User: The target is a G2/M phase-specific E3 ubiquitin-protein ligase-like protein from Montipora, possibly a single domain of it: MAGMLEGSDGRKVPMHNCAAIKAGKFMLLGMMAGMSMVDGGPGLPVFSESVFHYIAKGTPRVGEVEDVPDPVKRKNLSQLRLVQTTEDLRNMVTSEDFVFLLDCGFPKPLALLQLAERDEVVECAIVHYTHYRIRGELDQLKEGLAKVGVLEAITRDPDLFKPCSNYRIH

The starting design is a 63-residue minibinder: MSLEEMIYELSEKLYDIFEKFDLFNVFDDDDEDIDKIIDELEELADTVKEIYSKLVEYRRKKK

In silico complex, binder last:
């Protein structure tokens, strides 16, 4: 599974991997994951809640900083949330540690941010690294689940899959 | 055929496919023919769909 998934245990998302998409590896992963639950396996508990939300609802959800797969980005985003002034916000988001924000598509120059926009920037980064950056991988995974009927089954009885998606031990 | 028999037969067929294609290495190995593996798994898709349909109906009746 190396090179396919990243993130913390129970919060995995697909790695951005164009070669794996081209080879169909996320399609295969989705088919295998869907089939494994038939035999009483753990299902898909490795994936983050943001992945399961997209599979079940068809729309991205922002999620939490903890869902961002890169630990350095998680740390930096957590620090950004604690900023209390516009001056400190602007100093932080223009620093070297926050160059990754330039990839997230926020619609205004970071040097012009106001404090009221802090949480929106953080949310933009979360949804970028948990969904938009890896949309191709997510869509192929979802297609794999559909090929074996798991996507349809989730729609008919989401509670059958809740232990798999939001893991609860009994 | 009973649900338990369907699950058992599916598990045996999946084991055969896993052994044939060495699926523990397929995600790390660039030389595997993923399309052929997908085609073989697709032959089982109708069985998987039927099992899930029966599981969903069982849960609804058990309420």
């Amino acid at each position: 599974m190396a090179g396919m998934l990243e993130g913390s245990d129970g919060r995995k998302v697909p790695m951005h991997n164009c070669a794996a998409i081209k080879a169909g590896k996320f399609m295969l992963l989705g088919m295998m994951a869907g089939m494994s639950m038939v035999d009483g396996g753990p299902g898909l508990p490795v994936f983050s809640e943001s992945v399961f939300h997209y599979i079940a609802k068809g729309t991205p959800r922002v999620g939490e900083v903890e869902d961002v797969p890169d630990p350095v980005k998680r740390k930096n985003l957590s620090q950004l949330r604690l900023v209390q002034t516009t001056e400190d916000l602007r100093n932080m988001v223009t620093s070297e540690d926050f160059v990754f924000l330039l990839d997230c598509g926020f619609p205004k120059p970071l040097a012009l941010l106001q404090l009221a926009e802090r949480d929106e920037v953080v949310e933009c980064a979360i949804v970028h690294y948990t969904h938009y950056r890896i949309r191709g991988e997510l869509d192929q995974l979802k297609e794999g689940l559909a090929k074996v009927g798991v996507l349809e089954a989730i729609t008919r009885d989401p509670d059958l899959f809740k232990p798999c998606s939001n893991y609860r031990i009994h | 055929m009973s649900l338990e028999e369907m699950i058992y037969e599916l598990s045996e067929k999946l084991y055969d496919i896993f052994e044939k294609f060495d699926l523990f290495n397929v995600f790390d190995d660039d030389d595997e023919d993923i399309d052929k593996i997908i085609d073989e798994l697709e032959e089982l898709a109708d069985t998987v769909k039927e099992i899930y349909s029966k599981l969903v109906e069982y849960r609804r009746k058990k309420k």

Where does it sit?

Expert: It covers a mostly helical, hydrophobic surface around target Leu28, Met31, Met32, Met35, Val38 and Val150, bordered by Lys25, Lys147 and Asp157. The binder's third helix supplies most of the contact. All structures and changes in binding described here are predictions, not measurements.

User: What do the binder mutations F27A, L44S and R59Q do?

Expert: Together they are predicted to be harmful. Binder Phe27 originally nestles among target Met1, Met4, Leu28 and Met32, Leu44 grazes target Met35, and Arg59 forms a salt bridge with target Asp157. The variant has no reliable pose, so lost packing and charge pairing are only likely causes. The start remains the working design.

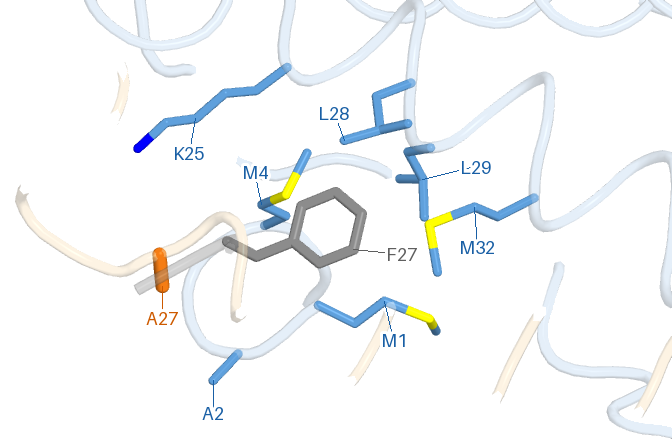
F27A near target Met4, Leu28 and Met32, with the old side chain gray, the new one orange and target residues blue. Here and below, any dashes link polar atoms that lie close in one sampled model; the discussion ignores those that don't recur across predictions.

User: What about D28Y, K49P and R59H?

Expert: This trial is computed to be strongly unfavorable. Binder Asp28 only brushes the target, while Lys49 rests on target Val148 and Gly149, and Arg59 on target Asp157 and Leu160. The new contacts are uncertain. Proline may disrupt the third helix, but its effect is not isolated.

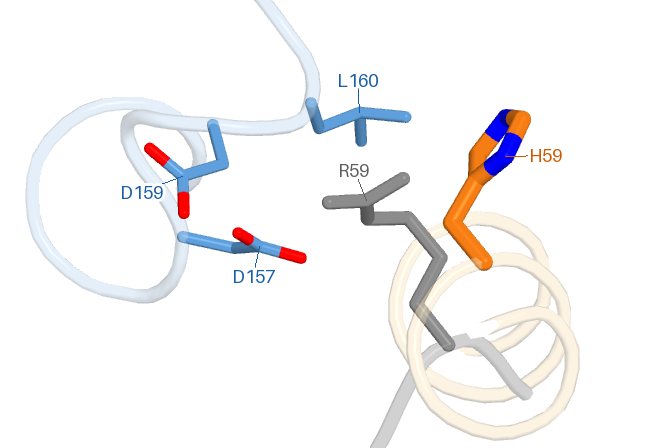
R59H laid onto the earlier pose, beside target Asp157 and Leu160.

User: And D30I alone?

Expert: It is predicted to bind much more weakly. Binder Asp30, in a loop, pairs with target Lys25, and the variant cannot be placed with confidence. Isoleucine removes that charge and may also suit this acidic loop poorly.

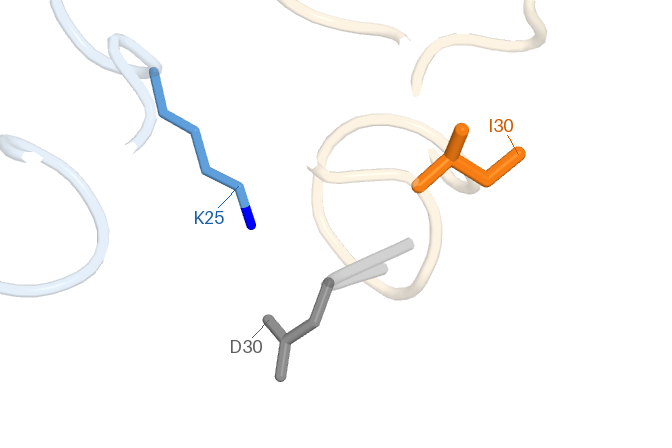
D30I laid onto the earlier pose, beside target Lys25.

User: How does Y52N fare?

Expert: It is predicted to be damaging. Tyr52, on the binder's third helix, lies against target Val38, Val150, Ala153 and Phe161 and hydrogen-bonds to the backbone of target Gly34. Asparagine hardly reaches this hydrophobic pocket and is probably too small and polar for it.

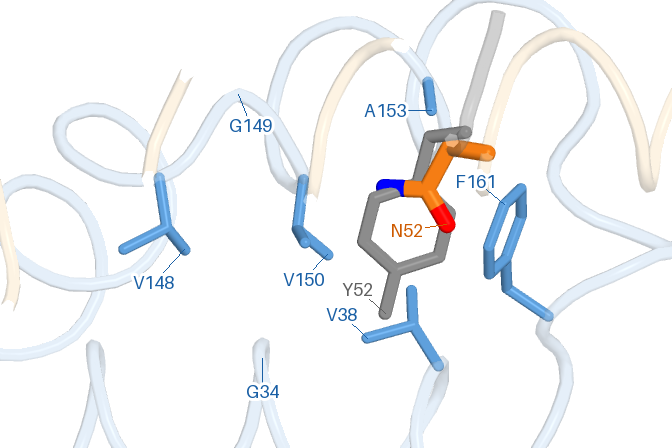
Y52N among target Val38, Val150, Ala153 and Phe161.

User: What happens with L44M?

Expert: The mutation is predicted to be very harmful. Binder Leu44, in the third helix, only skims target Met35, and no dependable pose emerges with methionine. So light a contact does not explain the loss.

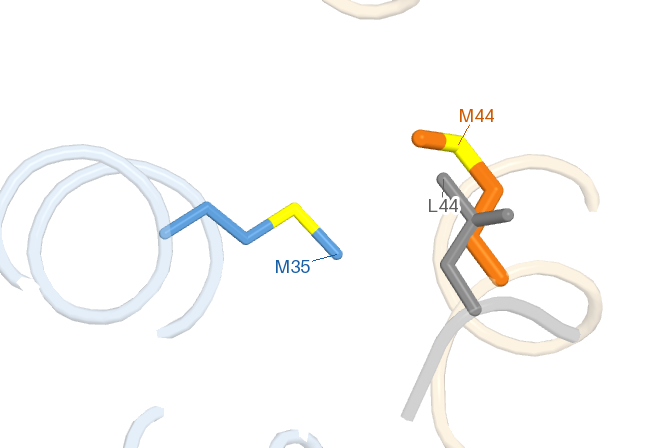
L44M beside target Met35.

User: What does I34A do?

Expert: It is predicted to be helpful, and this becomes the working design. Ile34, early in the binder's third helix, presses against target Ala23, Gly24, Lys25 and Leu28, whereas alanine just brushes Ala23. Binder Val26 trades packing on target Leu28 for a backbone hydrogen bond with target Lys25, and binder Asp30 loses its salt bridge. A smaller side chain may let this region settle better. That bridge also looks dispensable, so its loss may not explain D30I.

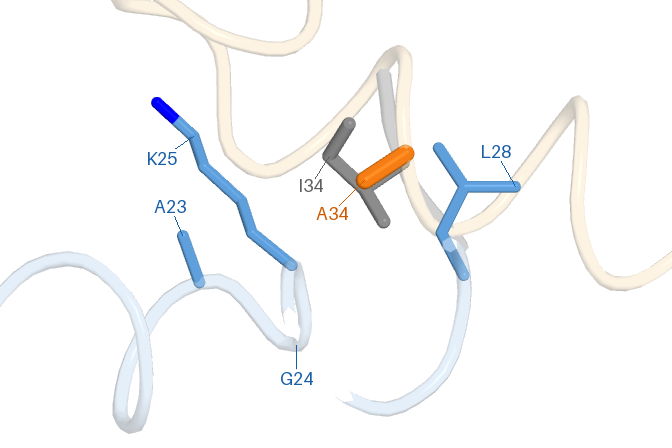
I34A beside target Ala23, Gly24, Lys25 and Leu28.

User: What about F27L, I38L and K49P?

Expert: They are computed to be highly unfavorable. In the working design, binder Phe27 and Ile38 both meet target Leu28, with Ile38 also reaching target Met27 and Met31. The variant has no trustworthy pose. Proline in place of the binder's helical Lys49 is again a suspect, though any of the mutations could contribute.

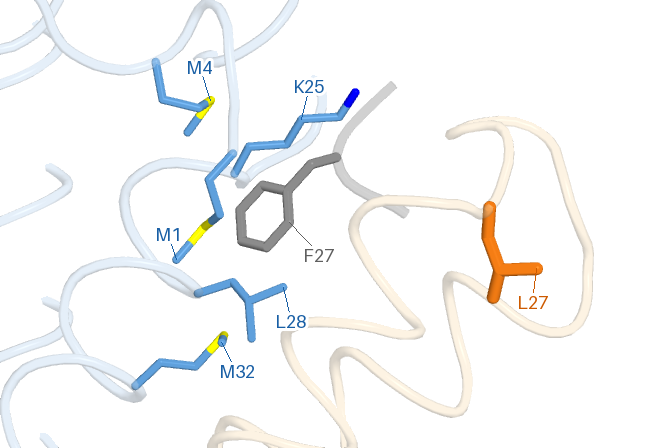
F27L laid onto the earlier pose, near target Met4, Leu28 and Met32.

User: And I38V, V48T and I51L?

Expert: This variant is predicted to bind far more weakly. Along the binder's third helix, Ile38 covers target Met31, Val48 meets target Met35 and Val148, and Ile51 meets target Val38. The new arrangement is unresolved, but shortening, adding a hydroxyl and shifting a branch may together spoil the hydrophobic fit.

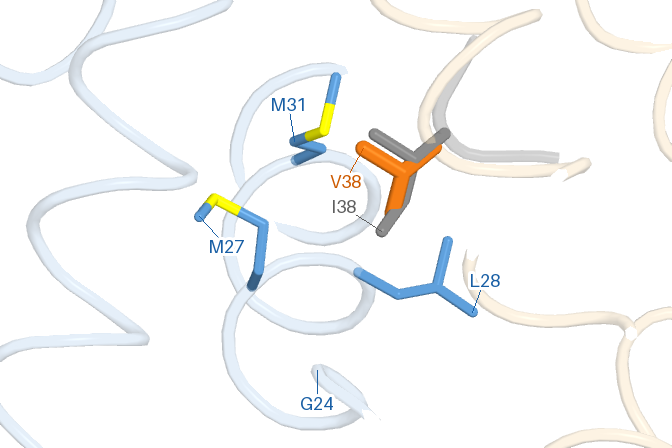
I38V near target Met27, Leu28 and Met31.

User: How do D30S, L41I and E42F fare?

Expert: They are predicted to be severely damaging. Binder Asp30 now only grazes target Lys25, but Leu41 sits on target Met31 and Met35, and Glu42 pairs with target Lys147. Phenylalanine cannot keep that salt bridge, and isoleucine may fit the methionines less well, though there is no firm pose to confirm it.

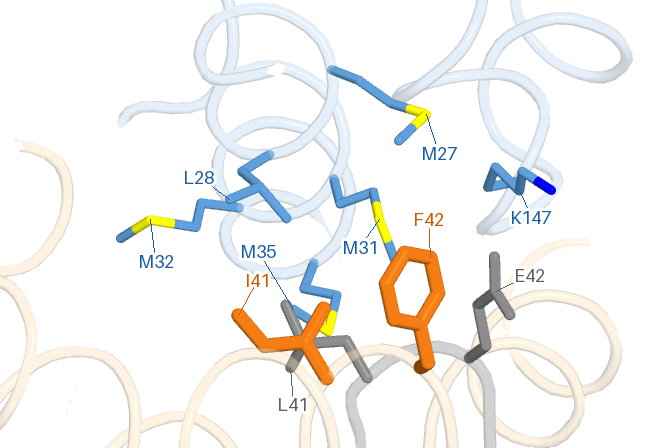
L41I and E42F near target Met31, Met35 and Lys147.

User: What of D31G, L41W and E42W?

Expert: The trial is predicted to be very harmful. Binder Asp31, in the loop, has no lasting target contact. Tryptophans at binder positions 41 and 42 may crowd target Met31 and Met35 while removing the charge partner of target Lys147. The variant's placement is uncertain.

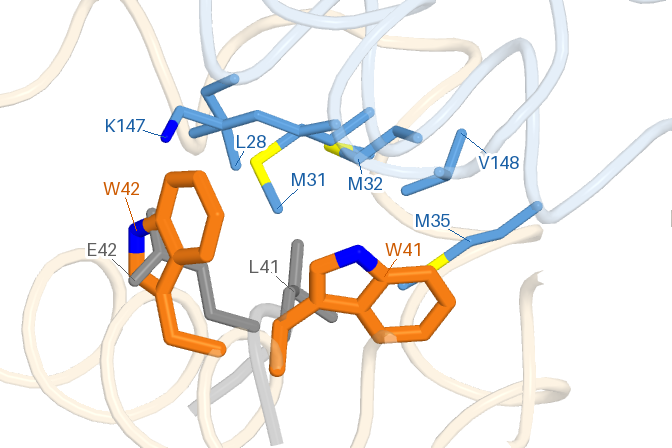
L41W and E42W laid onto the earlier pose, near target Met31, Met35 and Lys147.

User: What does F27L do by itself?

Expert: It is computed to be strongly unfavorable. Leucine, in the binder's second helix, still meets target Met1, Met4, Leu28 and Met32, but loses phenylalanine's packing and backbone hydrogen bond with target Lys25. Gains elsewhere, including a hydrogen bond from binder Asp28 to the target Met1 backbone, do not compensate. In this setting, the ring may help position the helix.

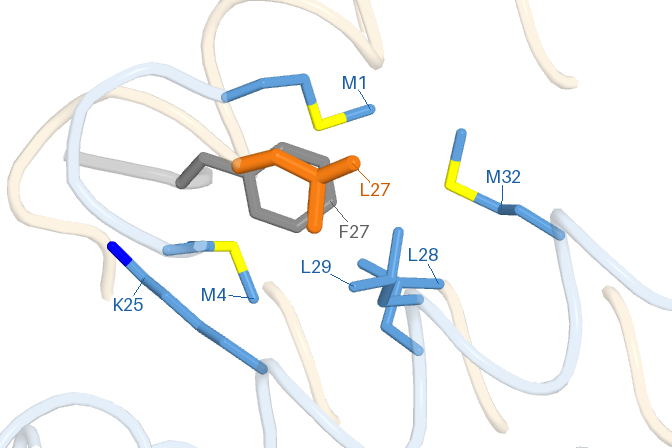
F27L among target Met1, Met4, Lys25, Leu28 and Met32.

User: And M6Q, D29G and K62R?

Expert: The variant is predicted to bind much more weakly. Binder positions 6 and 62 make no steady target contact before or after, while Gly29 gains a backbone hydrogen bond with target Lys25. Farther away, binder Tyr52 leaves target Ala153, and binder Val56 leaves target Arg156 and Asp157. Contacts at the mutated positions do not explain the result.

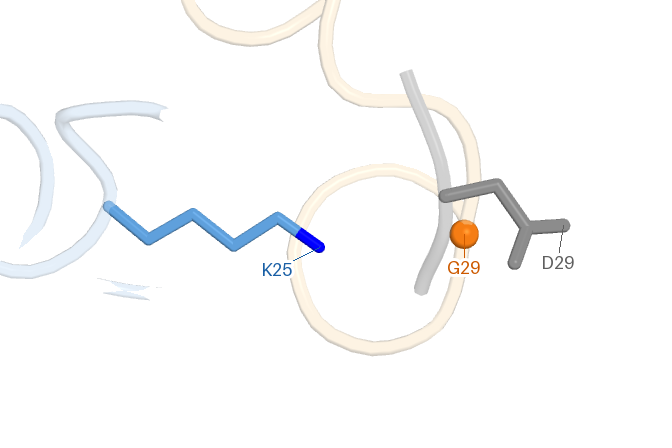
D29G beside target Lys25.

User: What happens with F18Y, Y52L and K63R?

Expert: They are predicted to be advantageous, and all join I34A in the working design. Binder Tyr18 keeps the first helix's contact with target Met32, and binder Arg63 makes no steady contact. Binder Leu52 gives up the hydrogen bond to target Gly34 but still occupies the pocket at target Val38, Val150, Ala153 and Phe161, suggesting that hydrophobic filling matters more there. Binder Arg60 also gains a salt bridge with target Asp157. No single mutation can take the credit.

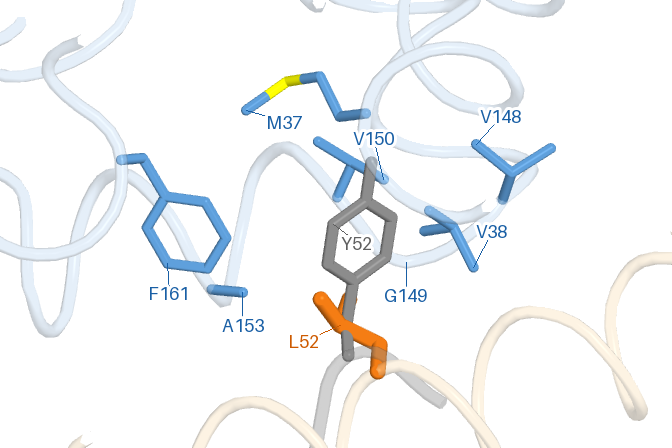
Y52L among target Val38, Val150, Ala153 and Phe161.

User: What about Y18H, D28N and I51V?

Expert: This set is predicted to be highly damaging. Binder His18 scarcely reaches target Met32, while Asn28 stays in light contact and Val51 keeps its hold on target Val38. Poorer cover of that methionine by a smaller, more polar ring is a plausible cause, but it is not tested alone.

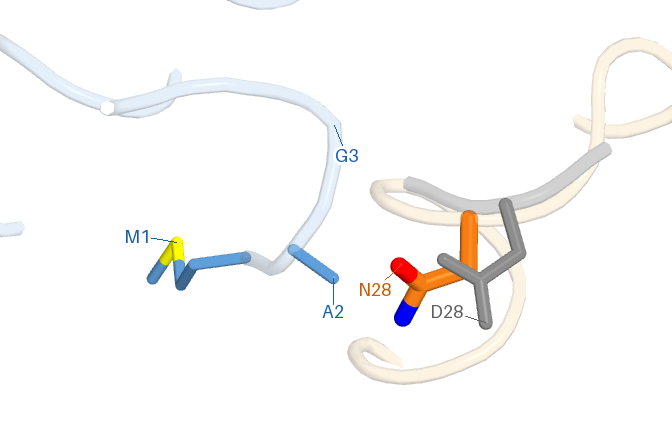
D28N near target Met1, Ala2 and Gly3.

User: And F27H, D29L and L52H?

Expert: They are computed to be very unfavorable. Binder Phe27 and Leu52 occupy hydrophobic patches, and binder Asp29 has a backbone hydrogen bond with target Lys25. No convincing pose emerges, perhaps because polar histidine suits neither patch.

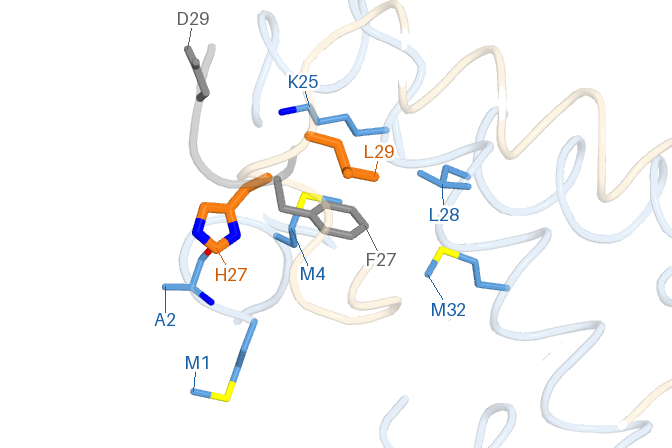
F27H and D29L near target Met4, Lys25, Leu28 and Met32.

User: How do D29Y, D33S and R59Q fare?

Expert: They are predicted to be very harmful. Binder Tyr29 keeps the backbone bond and adds packing against target Lys25 and Leu28. However, binder Ser33 loses target Ala23, Gln59 moves from target Leu160 to Ile169, and binder Phe27 leaves target Leu28. Tyrosine may displace that phenylalanine, and the loop's reduced negative charge could also matter.

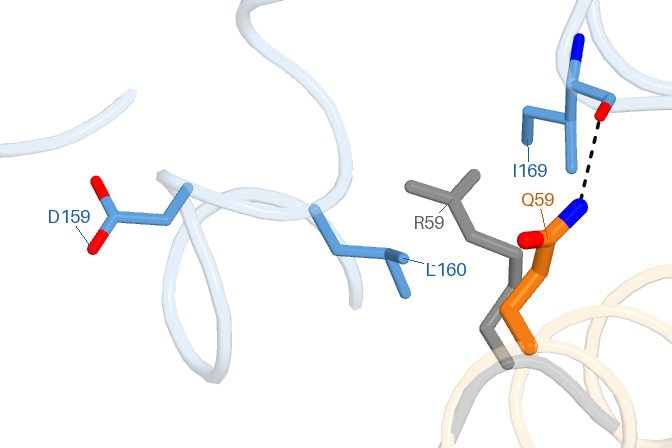
R59Q near target Asp159, Leu160 and Ile169.

User: What do E42V, I51M and L55M do?

Expert: This variant is predicted to bind far more weakly. Binder Glu42 pairs with target Lys147, and binder Ile51 and Leu55 rest against target Val38. Valine removes the charge, and flexible methionines may pack less snugly, but the new contacts cannot be established.

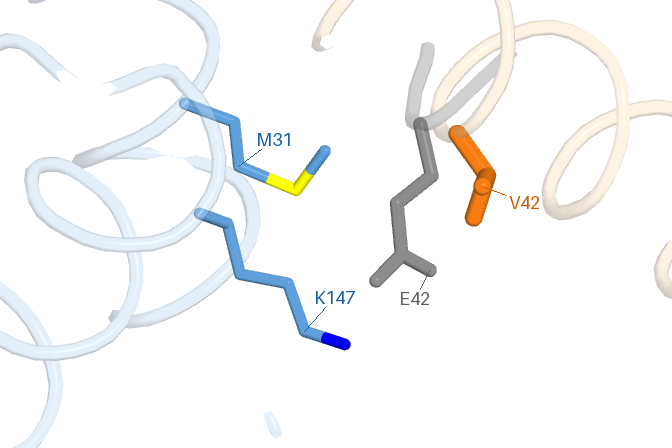
E42V beside target Met31 and Lys147.

User: What about L10H, F27L and D28N?

Expert: The variant is predicted to bind more tightly and becomes the working design. Binder position 10 shifts from target Val38 to Met35. Binder Leu27 keeps target Leu28 and Met32 but releases Met1, Met4 and Lys25, while binder Asn28 hydrogen-bonds to the target Met1 backbone. Binder Leu23 gains target Leu28, and binder Glu32 gains a backbone hydrogen bond with target Lys25. These contacts may compensate for the missing ring. Since F27L alone is strongly unfavorable in an earlier design, its effect seems to depend on the surrounding sequence.

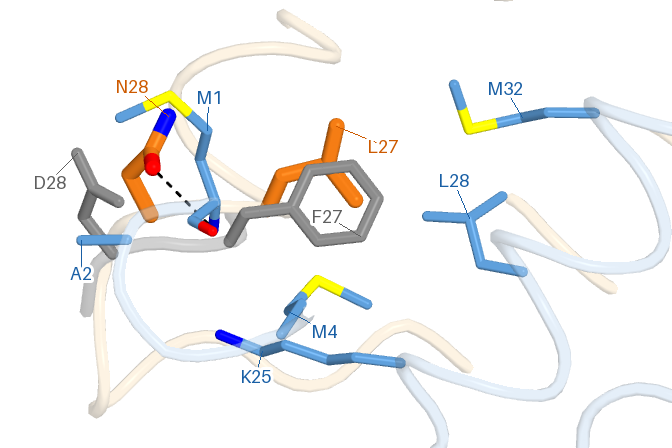
F27L and D28N near target Met1, Lys25, Leu28 and Met32.

User: Which design is best overall?

Expert: The best carries L10H, F18Y, F27L, D28N, I34A, Y52L and K63R, and is predicted to bind much more tightly than the start: MSLEEMIYEHSEKLYDIYEKFDLFNVLNDDDEDADKIIDELEELADTVKEILSKLVEYRRKKR

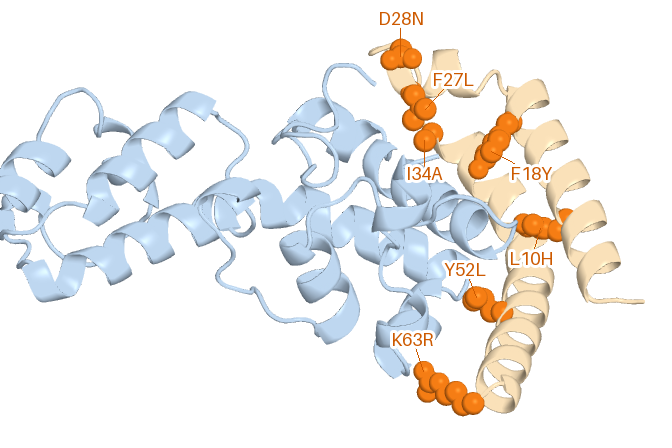
The final complex, with the target pale blue, the binder pale orange and side chains that differ from the start as orange spheres.

User: What does this target want from a binder?

Expert: The predictions favor a continuous hydrophobic face. Binder Tyr18, Leu23 and Leu27 cover target Met32, binder Ile38, Leu41 and Val48 follow target Met31 and Met35, and binder Ile51 and Leu52 meet target Val38. Binder position 52 appears to need a sizable hydrophobic side chain, and position 34 does better with alanine than isoleucine. Position 27 suits phenylalanine, or leucine in some settings. At the edges, the favored designs keep binder Glu42 opposite target Lys147 and make backbone hydrogen bonds with target Lys25.

The predictions argue against isoleucine at binder position 30, methionine at 44 and asparagine at 52. Less directly, because the mutations come in groups, they also discourage proline in the third helix, small or polar residues at 27, and replacing Ile38, Leu41, Glu42 or Ile51.